# Shaping a minibinder against a PadR regulator domain

The target was a PadR N-terminal domain-containing protein from the Terrabacteria group, and the sequence used may represent just one domain of it. PadR proteins are a family of bacterial transcription regulators.

Target sequence: MVDREFFLGFIRIHILYHAQNEPIFGAEIARELGRHCYTITAGTLYPLLHRLQAEGYLESFPRVEQGKQRKYYRTTLKGSEMLNECRKQIRELVDEVLG

The starting design was a 94-residue minibinder: QNFKDKEIKLLDVKKEEYYISFTFKVDDKYGMLFLFGYGAVEYLVADSLKDVEGGSDVDEYHRILSAEELKEVQKKIESLNAEELLIYVLMLFQ

Co-folded model of the target and the binder:
């Protein structure tokens, strides 16, 4: 079975990437992850977002969009630096594992 | 969102190291609430259980508890059952 820890590691990288490009809210993150074949529940996603924010990789702000109240997330400078370190590891893994 | 005169039914509760999550029904709608140990509270409301569990078509609400509110919530965690605790925390948004 796929280990949850591997799964969450990939999801964290995806979140930082998408939130770096444009501020994004929880429901939109869930949809975006689904497009990359990551099925995630709110019970997994929302605690993960809070952890990334507590670690300083995301910041959040409120916004009203189309009559709905949204909490938007954006990747911080610290998060972008971590994402760049992850890119180095991803390139190494691609070379090693995928040849 | 107003919970005062609505029937709230706890459907599930999960206790994790840094948060407690609740899944509940409120009249004809469904909710999920996250109570984080550092005092952040967030909850979701949707028309169906599938939507609230999926997190993709929800209304989102959040607040940060004051030091006094957090202290009281920590006492309630030890003295209330899960459904009573859920109701207590939801009333903090009123």
């Amino acid at each position: 079975m796929v280990d949850r820890e591997f799964f969450l590691g990939f999801i964290r990288i995806h979140i930082l990437y998408h939130a770096q490009n444009e501020p994004i809210f929880g429901a939109e993150i869930a949809r975006e992850l689904g497009r990359h074949c990551y099925t995630i529940t709110a019970g997994t996603l929302y605690p993960l977002l809070h952890r990334l924010q507590a670690e300083g990789y995301l910041e959040s702000f409120p916004r009203v969009e189309q009559g709905k109240q949204r909490k938007y997330y954006r990747t911080t400078l610290k998060g972008s630096e971590m994402l760049n370190e992850c890119r180095k590891q991803i390139r190494e893994l691609v070379d090693e594992v995928l040849g | 969102q107003n919970f005062k005169d609505k029937e709230i039914k706890l459907l599930d509760v999960k206790k994790e190291e840094y948060y407690i999550s609740f899944t509940f029904k409120v009249d004809d709608k469904y909710g999920m609430l996250f109570l984080f140990g550092y005092g952040a509270v967030e909850y979701l409301v949707a028309d169906s259980l599938k939507d609230v569990e999926g997190g993709s078509d929800v209304d989102e609400y959040h607040r940060i508890l004051s030091a006094e509110e957090l202290k009281e919530v920590q006492k309630k965690i030890e003295s209330l059952n899960a459904e009573e605790l859920l109701i207590y925390v939801l009333m903090l948004f009123q």

The site on the target combined helical residues (G26, A27, A30, A42, G43, L45, Y46, P47 and H50), a stretch of strand from K68 to K71, and loop residues F25, I40 and T41. All structures and binding effects described here were computed, not measured, and may be mistaken.

The starting binder met the target mainly with its strands. Binder Y19, M32, F34, F36 and L44 lay across the target surface from A42 to H50, while binder Y38, E42, E53, V58 and E60 supplied polar contacts. Each round applied mutations to the running best, initially the starting design, and was judged against it.

## Round 1: S56E/E60M

With S56E/E60M, predicted affinity decreased sharply, and no reliable bound arrangement emerged. Binder S56, in a loop, had only grazed target A27 and R31. Binder E60, on a strand, had rested against target Y46 and hydrogen-bonded to both that tyrosine and the backbone of K71. Methionine cannot reproduce a carboxylate's hydrogen bonds, which offered a plausible explanation, although the new charge at position 56 could also have contributed. The pair was discarded.

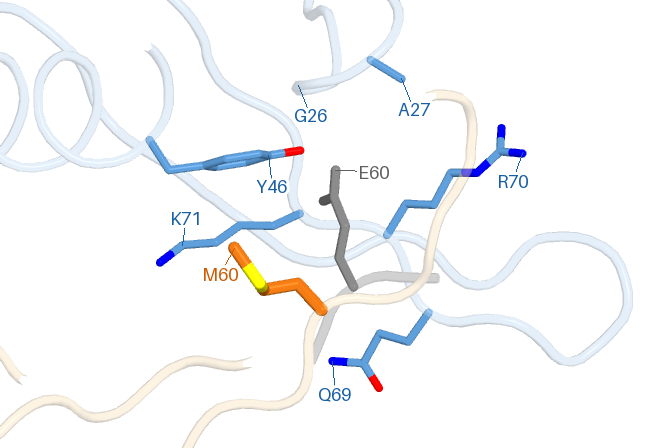
Binder mutation E60M near target Y46, R70 and K71, with the old side chain in gray, the new one in orange and target residues in blue. These views use one predicted model apiece and draw its polar contacts as dashes; some don't hold up in repeat predictions, and the text doesn't count them.

## Round 2: F36Q

F36Q alone gave a far poorer predicted binder, which could not be placed on the target with confidence. From a binder strand, F36 had covered target P47 and H50. A phenyl ring offers a flat, nonpolar face to proline and histidine rings, whereas glutamine is flexible and costly to strip of water. Loss of that face probably caused the decline, and F36 was kept.

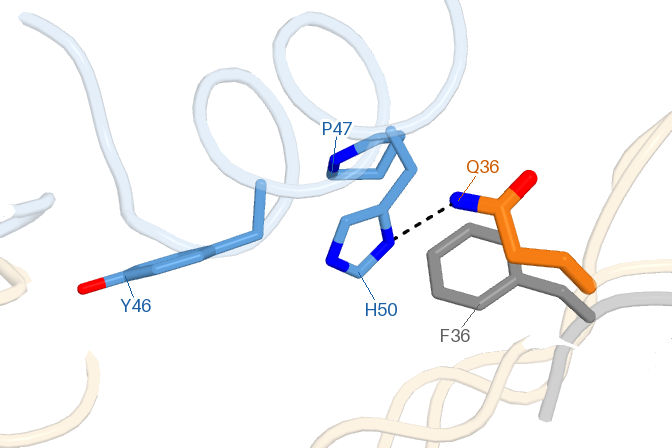
Binder mutation F36Q beside target Y46, P47 and H50.

## Round 3: E42T/E60Y

The combination E42T/E60Y was computed to be strongly unfavorable. Binder E42 had reached from its strand to lie against target Y46, hydrogen-bond to H50 and form a salt bridge with K71. Threonine is shorter and uncharged, and tyrosine at position 60 put a bulky ring in place of a second carboxylate. Removing both acids near target K71 may have been too costly, but without a dependable model of the complex their effects could not be separated.

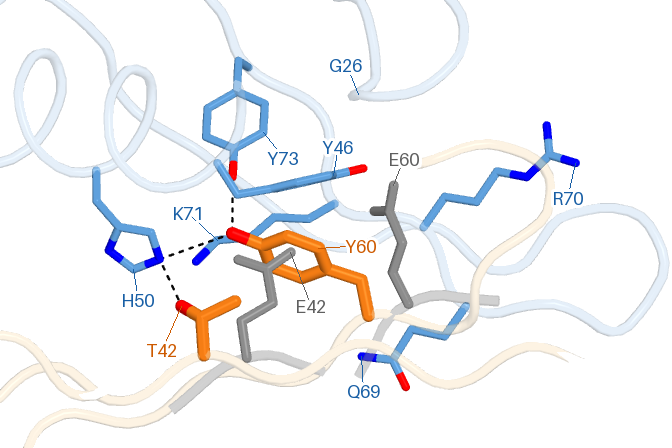
Binder mutations E42T and E60Y around target Y46, H50 and K71.

## Round 4: F34L/L44V

F34L/L44V also caused a large decrease in predicted affinity and left the binding mode unresolved. Binder F34 had spanned target G43, Y46 and P47, and L44 on the neighboring strand had pressed against Y46. Both replacements were hydrophobic but smaller, suggesting that this patch needed reach and shape as well as nonpolar character. The running best stayed unchanged.

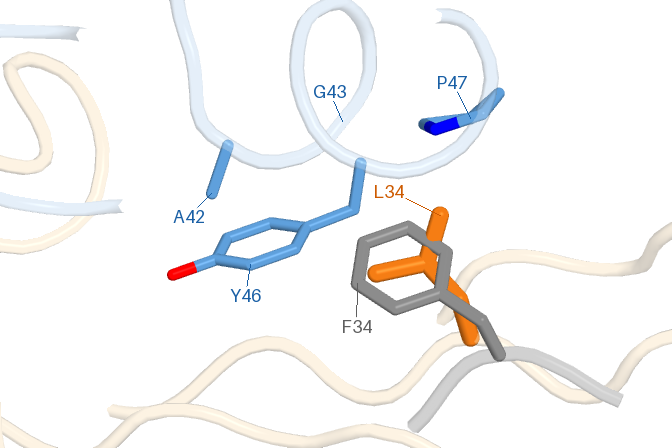
Binder mutation F34L facing target A42, G43, Y46 and P47.

## Round 5: G55R

The single mutation G55R was computed to be highly unfavorable, yielding no trustworthy complex. Binder G55 sat in a loop that brushed target G26, A27, A42 and Y46. These surroundings were largely nonpolar, with no acid among them to pair with arginine. Its long, charged side chain was probably hard to accommodate there.

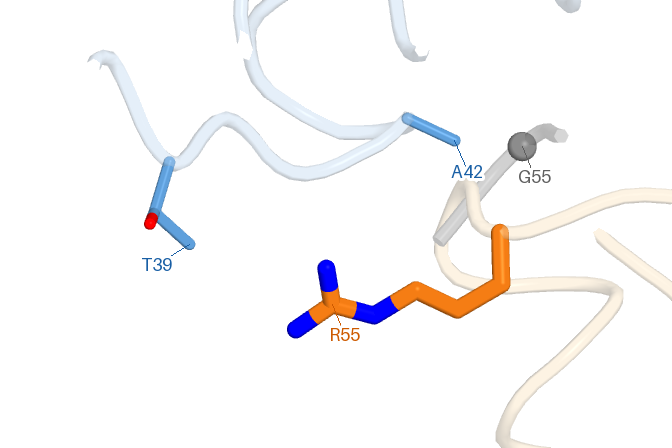
Binder mutation G55R near target T39 and A42, with the variant laid onto the earlier design's pose.

## Round 6: F34Y/E53A/E60D

The triple mutant F34Y/E53A/E60D was a much poorer predicted binder, again with an uncertain placement. Tyrosine added a hydroxyl to the binder ring facing target G43, Y46 and P47. Aspartate kept the charge at position 60 but shortened its reach toward target Y46 and K71. Binder E53, in a helix, had bonded to target A42 through backbone atoms, which alanine also possesses. The other two mutations therefore seemed likelier causes, though none was tested alone.

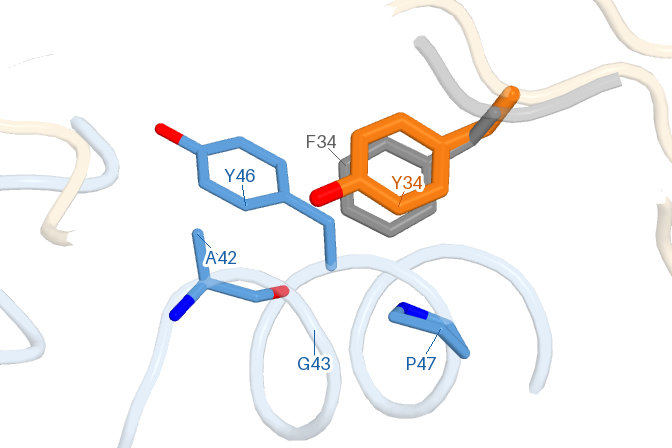
Binder mutation F34Y next to target A42, G43, Y46 and P47.

## Round 7: S56V

S56V left predicted affinity essentially unchanged. Where serine had made only glancing contact, valine settled against target A30 and R31, with a backbone-mediated hydrogen bond to R31. Binder H62 also gained contact with target Q69, but binder E42 lost its salt bridge to target K71. The gains and the loss may have offset each other, and the mutation was not retained.

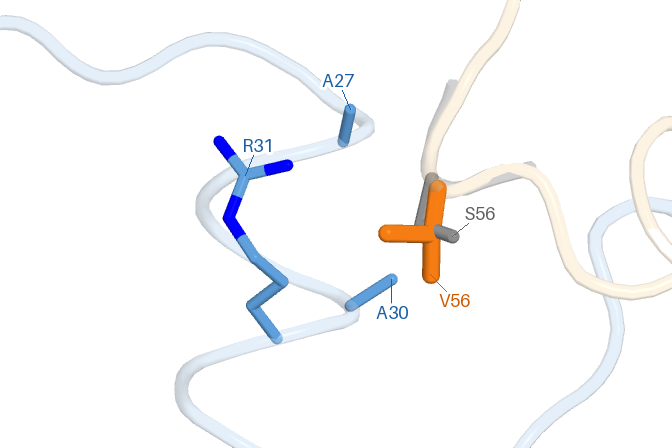
Binder mutation S56V alongside target A27, A30 and R31.

## Round 8: F34H/A40V/L44A

Predicted affinity fell steeply with F34H/A40V/L44A, and the model found no convincing way to dock the variant. Histidine made binder position 34 smaller and more polar, while alanine removed most of the side chain that L44 had set against target Y46. Valine added bulk at binder A40, a strand residue at the fringe of target H50. Thinner nonpolar cover over target Y46 and P47 was a reasonable, though unproven, explanation.

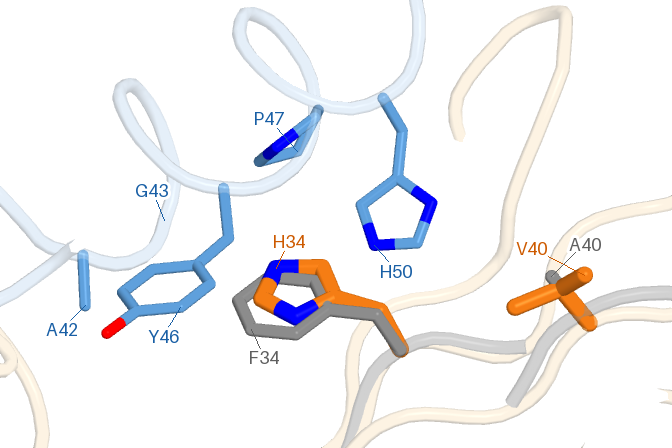
Binder mutations F34H and A40V near target Y46, P47 and H50, with the variant laid onto the earlier design's pose.

## Round 9: G55V

G55V increased predicted affinity and became the running best. Valine turned glycine's marginal contacts into packing against target A27, A30, A42 and Y46. Elsewhere, binder F34 reached target A42, binder E42 hydrogen-bonded to target Y73, and binder E60 met target G26.

The small target alanines apparently left a hollow that glycine could not fill. A compact hydrocarbon side chain could occupy it without the length and charge that arginine had brought to the same position.

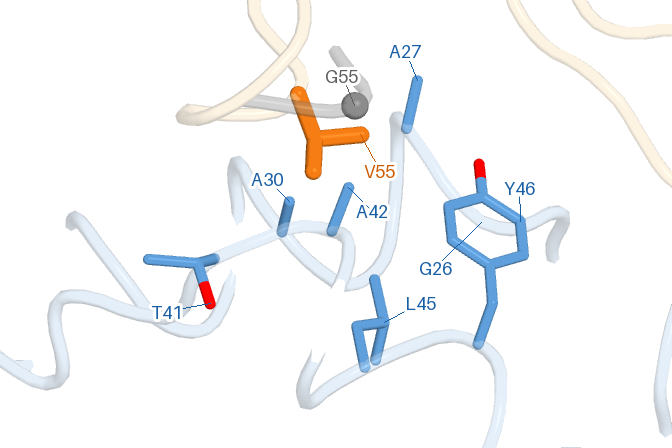
Binder mutation G55V among target A27, A30, A42, L45 and Y46.

## Round 10: Y38D/E53L

Y38D/E53L produced a better predicted binder, and both mutations were carried forward. Binder Y38, in a loop, had hydrogen-bonded to target H50 in the starting design but had no consistent contact in the running best. Aspartate, a good hydrogen-bond acceptor, restored that link. Binder L53 kept the backbone-to-backbone bond with target A42, while the recently gained contacts with target Y73 and G26 disappeared. The bond to H50 may explain the improvement, but a contribution from the leucine could not be excluded.

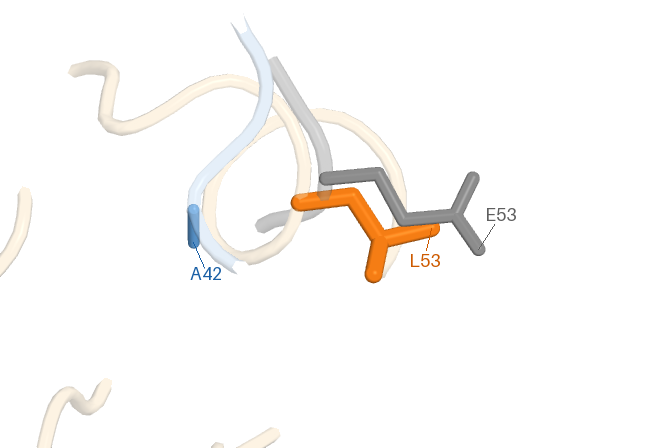
Binder mutation E53L beside target A42.

## Round 11: V55I

V55I was computed to be roughly neutral. Isoleucine preserved valine's contacts and extended them to target T41 and L45. The hollow thus seemed to accept a slightly larger branched side chain, but the longer reach brought no clear predicted benefit. Valine stayed.

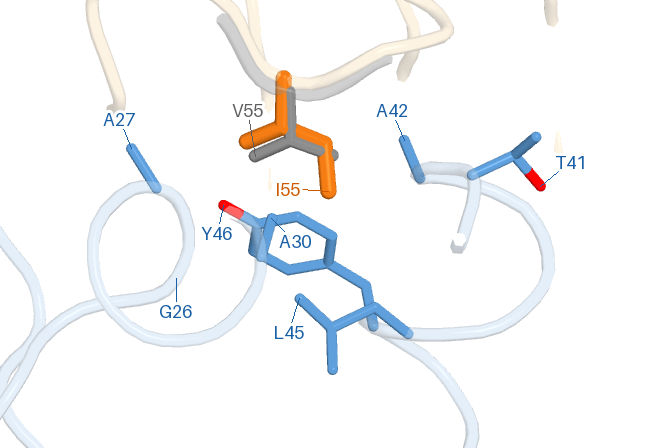
Binder mutation V55I surrounded by target A27, A30, T41, A42, L45 and Y46.

## Round 12: M32T/L44F

M32T/L44F made a far poorer predicted binder and was dropped. Binder M32, on a strand, had by then only skimmed target A42 and G43, and threonine made no lasting contact. Binder F44 lay against target Y46 as leucine had, and binder Y19 gained a hydrogen bond to the backbone of target G43. These modest differences did not account for so large a decline.

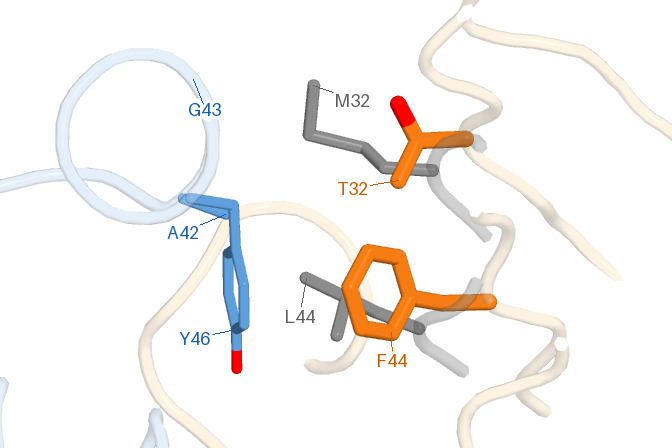
Binder mutations M32T and L44F opposite target A42, G43 and Y46.

## Round 13: E42D

Predicted affinity held about level with E42D. The shorter acid no longer packed against target K71, yet it kept the salt bridge to that lysine and the contact with target Y46. Either length of acid apparently served at this binder position, and the running best kept E42.

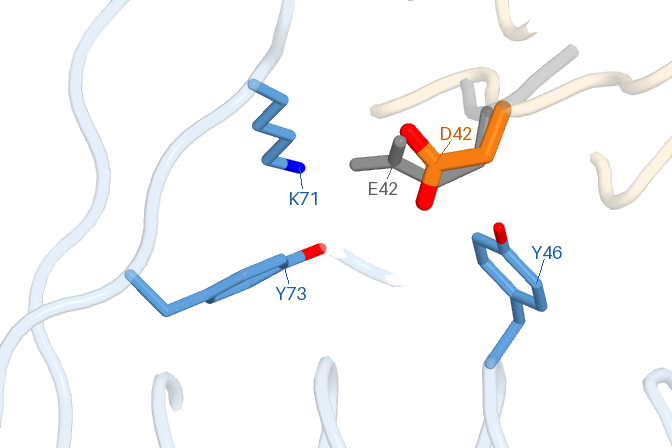
Binder mutation E42D near target Y46, K71 and Y73.

## Round 14: F34H/E42D/V55Q

Together, F34H/E42D/V55Q decreased predicted affinity. Binder H34 held on to target P47 but lost phenylalanine's packing with A42, G43 and Y46, while binder M32 picked up target A42 and G43. Binder D42 lost the salt bridge to target K71 and scarcely reached Y46. Binder Q55 maintained valine's contacts and added a hydrogen bond to the backbone of target I40.

Because E42D alone had been neutral, the cost probably involved the reduced coverage at position 34, the polar amide in the nonpolar hollow, or their interplay with the shorter acid. None of the three was adopted.

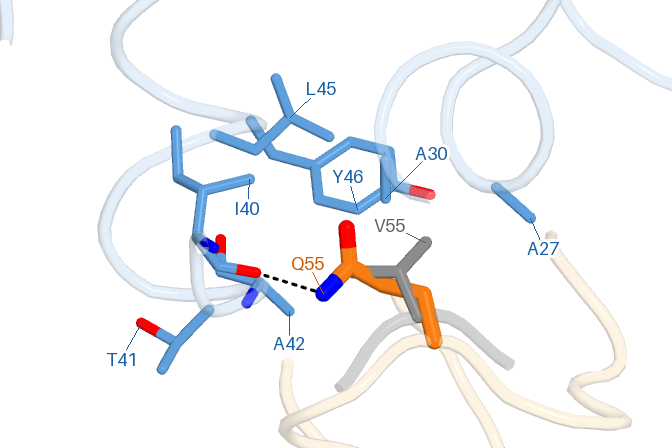
Binder mutation V55Q among target A27, A30, I40, A42 and Y46.

## Round 15: Y19W/E42M/L53P

Y19W/E42M/L53P was computed to be unfavorable. Binder W19, on a strand, contacted target P47 just as tyrosine had. Binder M42 still met target Y46 but could form no salt bridge with K71. At binder position 53, proline, which lacks a backbone NH, lost the hydrogen bond to target A42.

Binder F34 and V55 also lost contact with target A42, and V55 with Y46, although binder M32 gained target A42 and binder V52 gained target A30. This pattern suggested that proline had displaced the adjoining loop, but the missing charge may have mattered too.

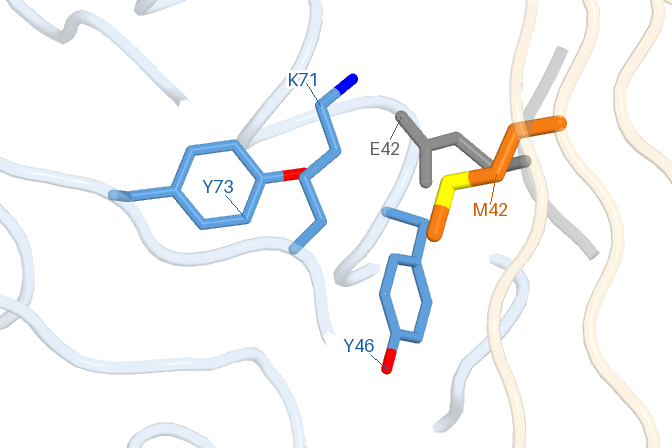
Binder mutation E42M beside target Y46, K71 and Y73.

## Round 16: Y18D/V58P/H62P

Predicted affinity increased with Y18D/V58P/H62P, which became the running best. Binder loop position 18 had no stable target contact before or after. At binder position 58, a slight touch on target A27 gave way to one on K68. At strand position 62, the binder's new proline kept histidine's packing against target K71 but gave up Q69 and the target's own P62.

The new interactions came from the unmutated binder D57, which packed against target A27, made a backbone-mediated hydrogen bond with K68 and formed a salt bridge with R70. Proline restricts the backbone and may have positioned this loop, though no single mutation could be credited.

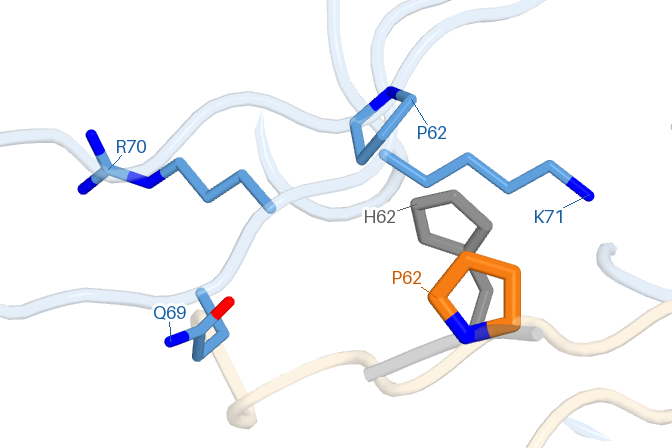
Binder mutation H62P near target P62, Q69, R70 and K71.

## Round 17: E60R

E60R gave a poorer predicted binder and was not kept. Arginine packed against target Y46, K71 and Y73 and hydrogen-bonded to Y73, but it forfeited glutamate's bonds to Y46 and the K71 backbone. It also brought positive charge close to that lysine. Binder E42 lost its salt bridge and binder P62 its packing, both with target K71, and binder F34 lost target A42.

Repulsion and the missing hydrogen bonds probably outweighed the added packing. The earlier variants carrying methionine, tyrosine or aspartate here were also consistent with a preference for glutamate, though each included other mutations.

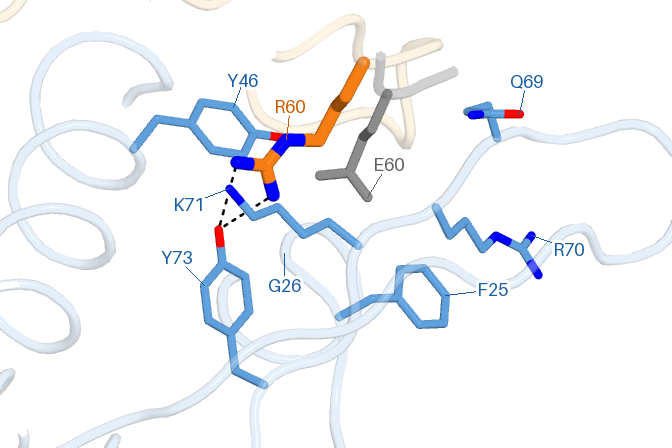
Binder mutation E60R among target Y46, R70, K71 and Y73.

## The final design

The best design overall came from round 16 and carried Y18D/Y38D/E53L/G55V/V58P/H62P. It was a far better predicted binder than the starting design, and its interface was modelled with confidence.

Final sequence: QNFKDKEIKLLDVKKEEDYISFTFKVDDKYGMLFLFGDGAVEYLVADSLKDVLGVSDPDEYPRILSAEELKEVQKKIESLNAEELLIYVLMLFQ

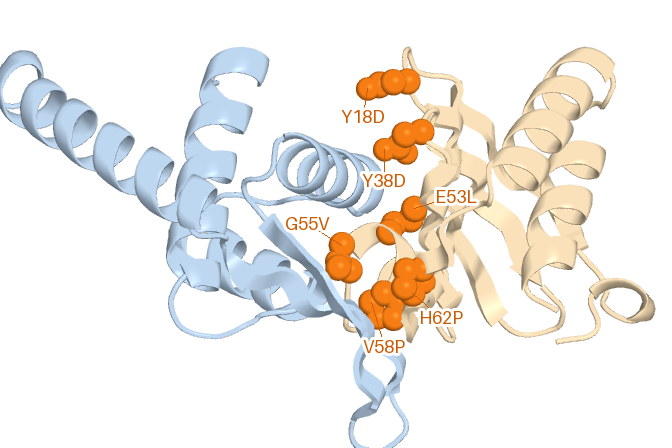
The whole final complex, with the target in pale blue, the binder in pale orange and side chains that differ from the start as orange spheres.

## What this target wants from a binder

The predictions favored a nonpolar sheet face over target G43, Y46, P47 and H50, built from binder F34, F36 and L44, with Y19 beside target P47. The evidence was most direct for the ring at position 36, since positions 19, 34 and 44 changed only alongside other mutations. They also favored valine or isoleucine at binder position 55, filling the hollow bounded by target A27, A30, A42, L45 and Y46.

Around this core, the favored designs offered acids. Binder E60 bonded to target Y46 and the K71 backbone, and either glutamate or aspartate at position 42 paired with target K71. In the final model, binder D38 met target H50, binder D57 paired with target R70, and binder D59 with target K68. Binder position 53 contributed a backbone bond to target A42, with glutamate or leucine as its side chain.

The predictions argued against arginine at binder positions 55 and 60 and glutamine at 36. More tentatively, they disfavored replacing F34 or L44, removing the acid at 42, and placing proline at 53, although prolines at 58 and 62 belonged to the best design. Extra contacts alone did not reliably raise predicted affinity.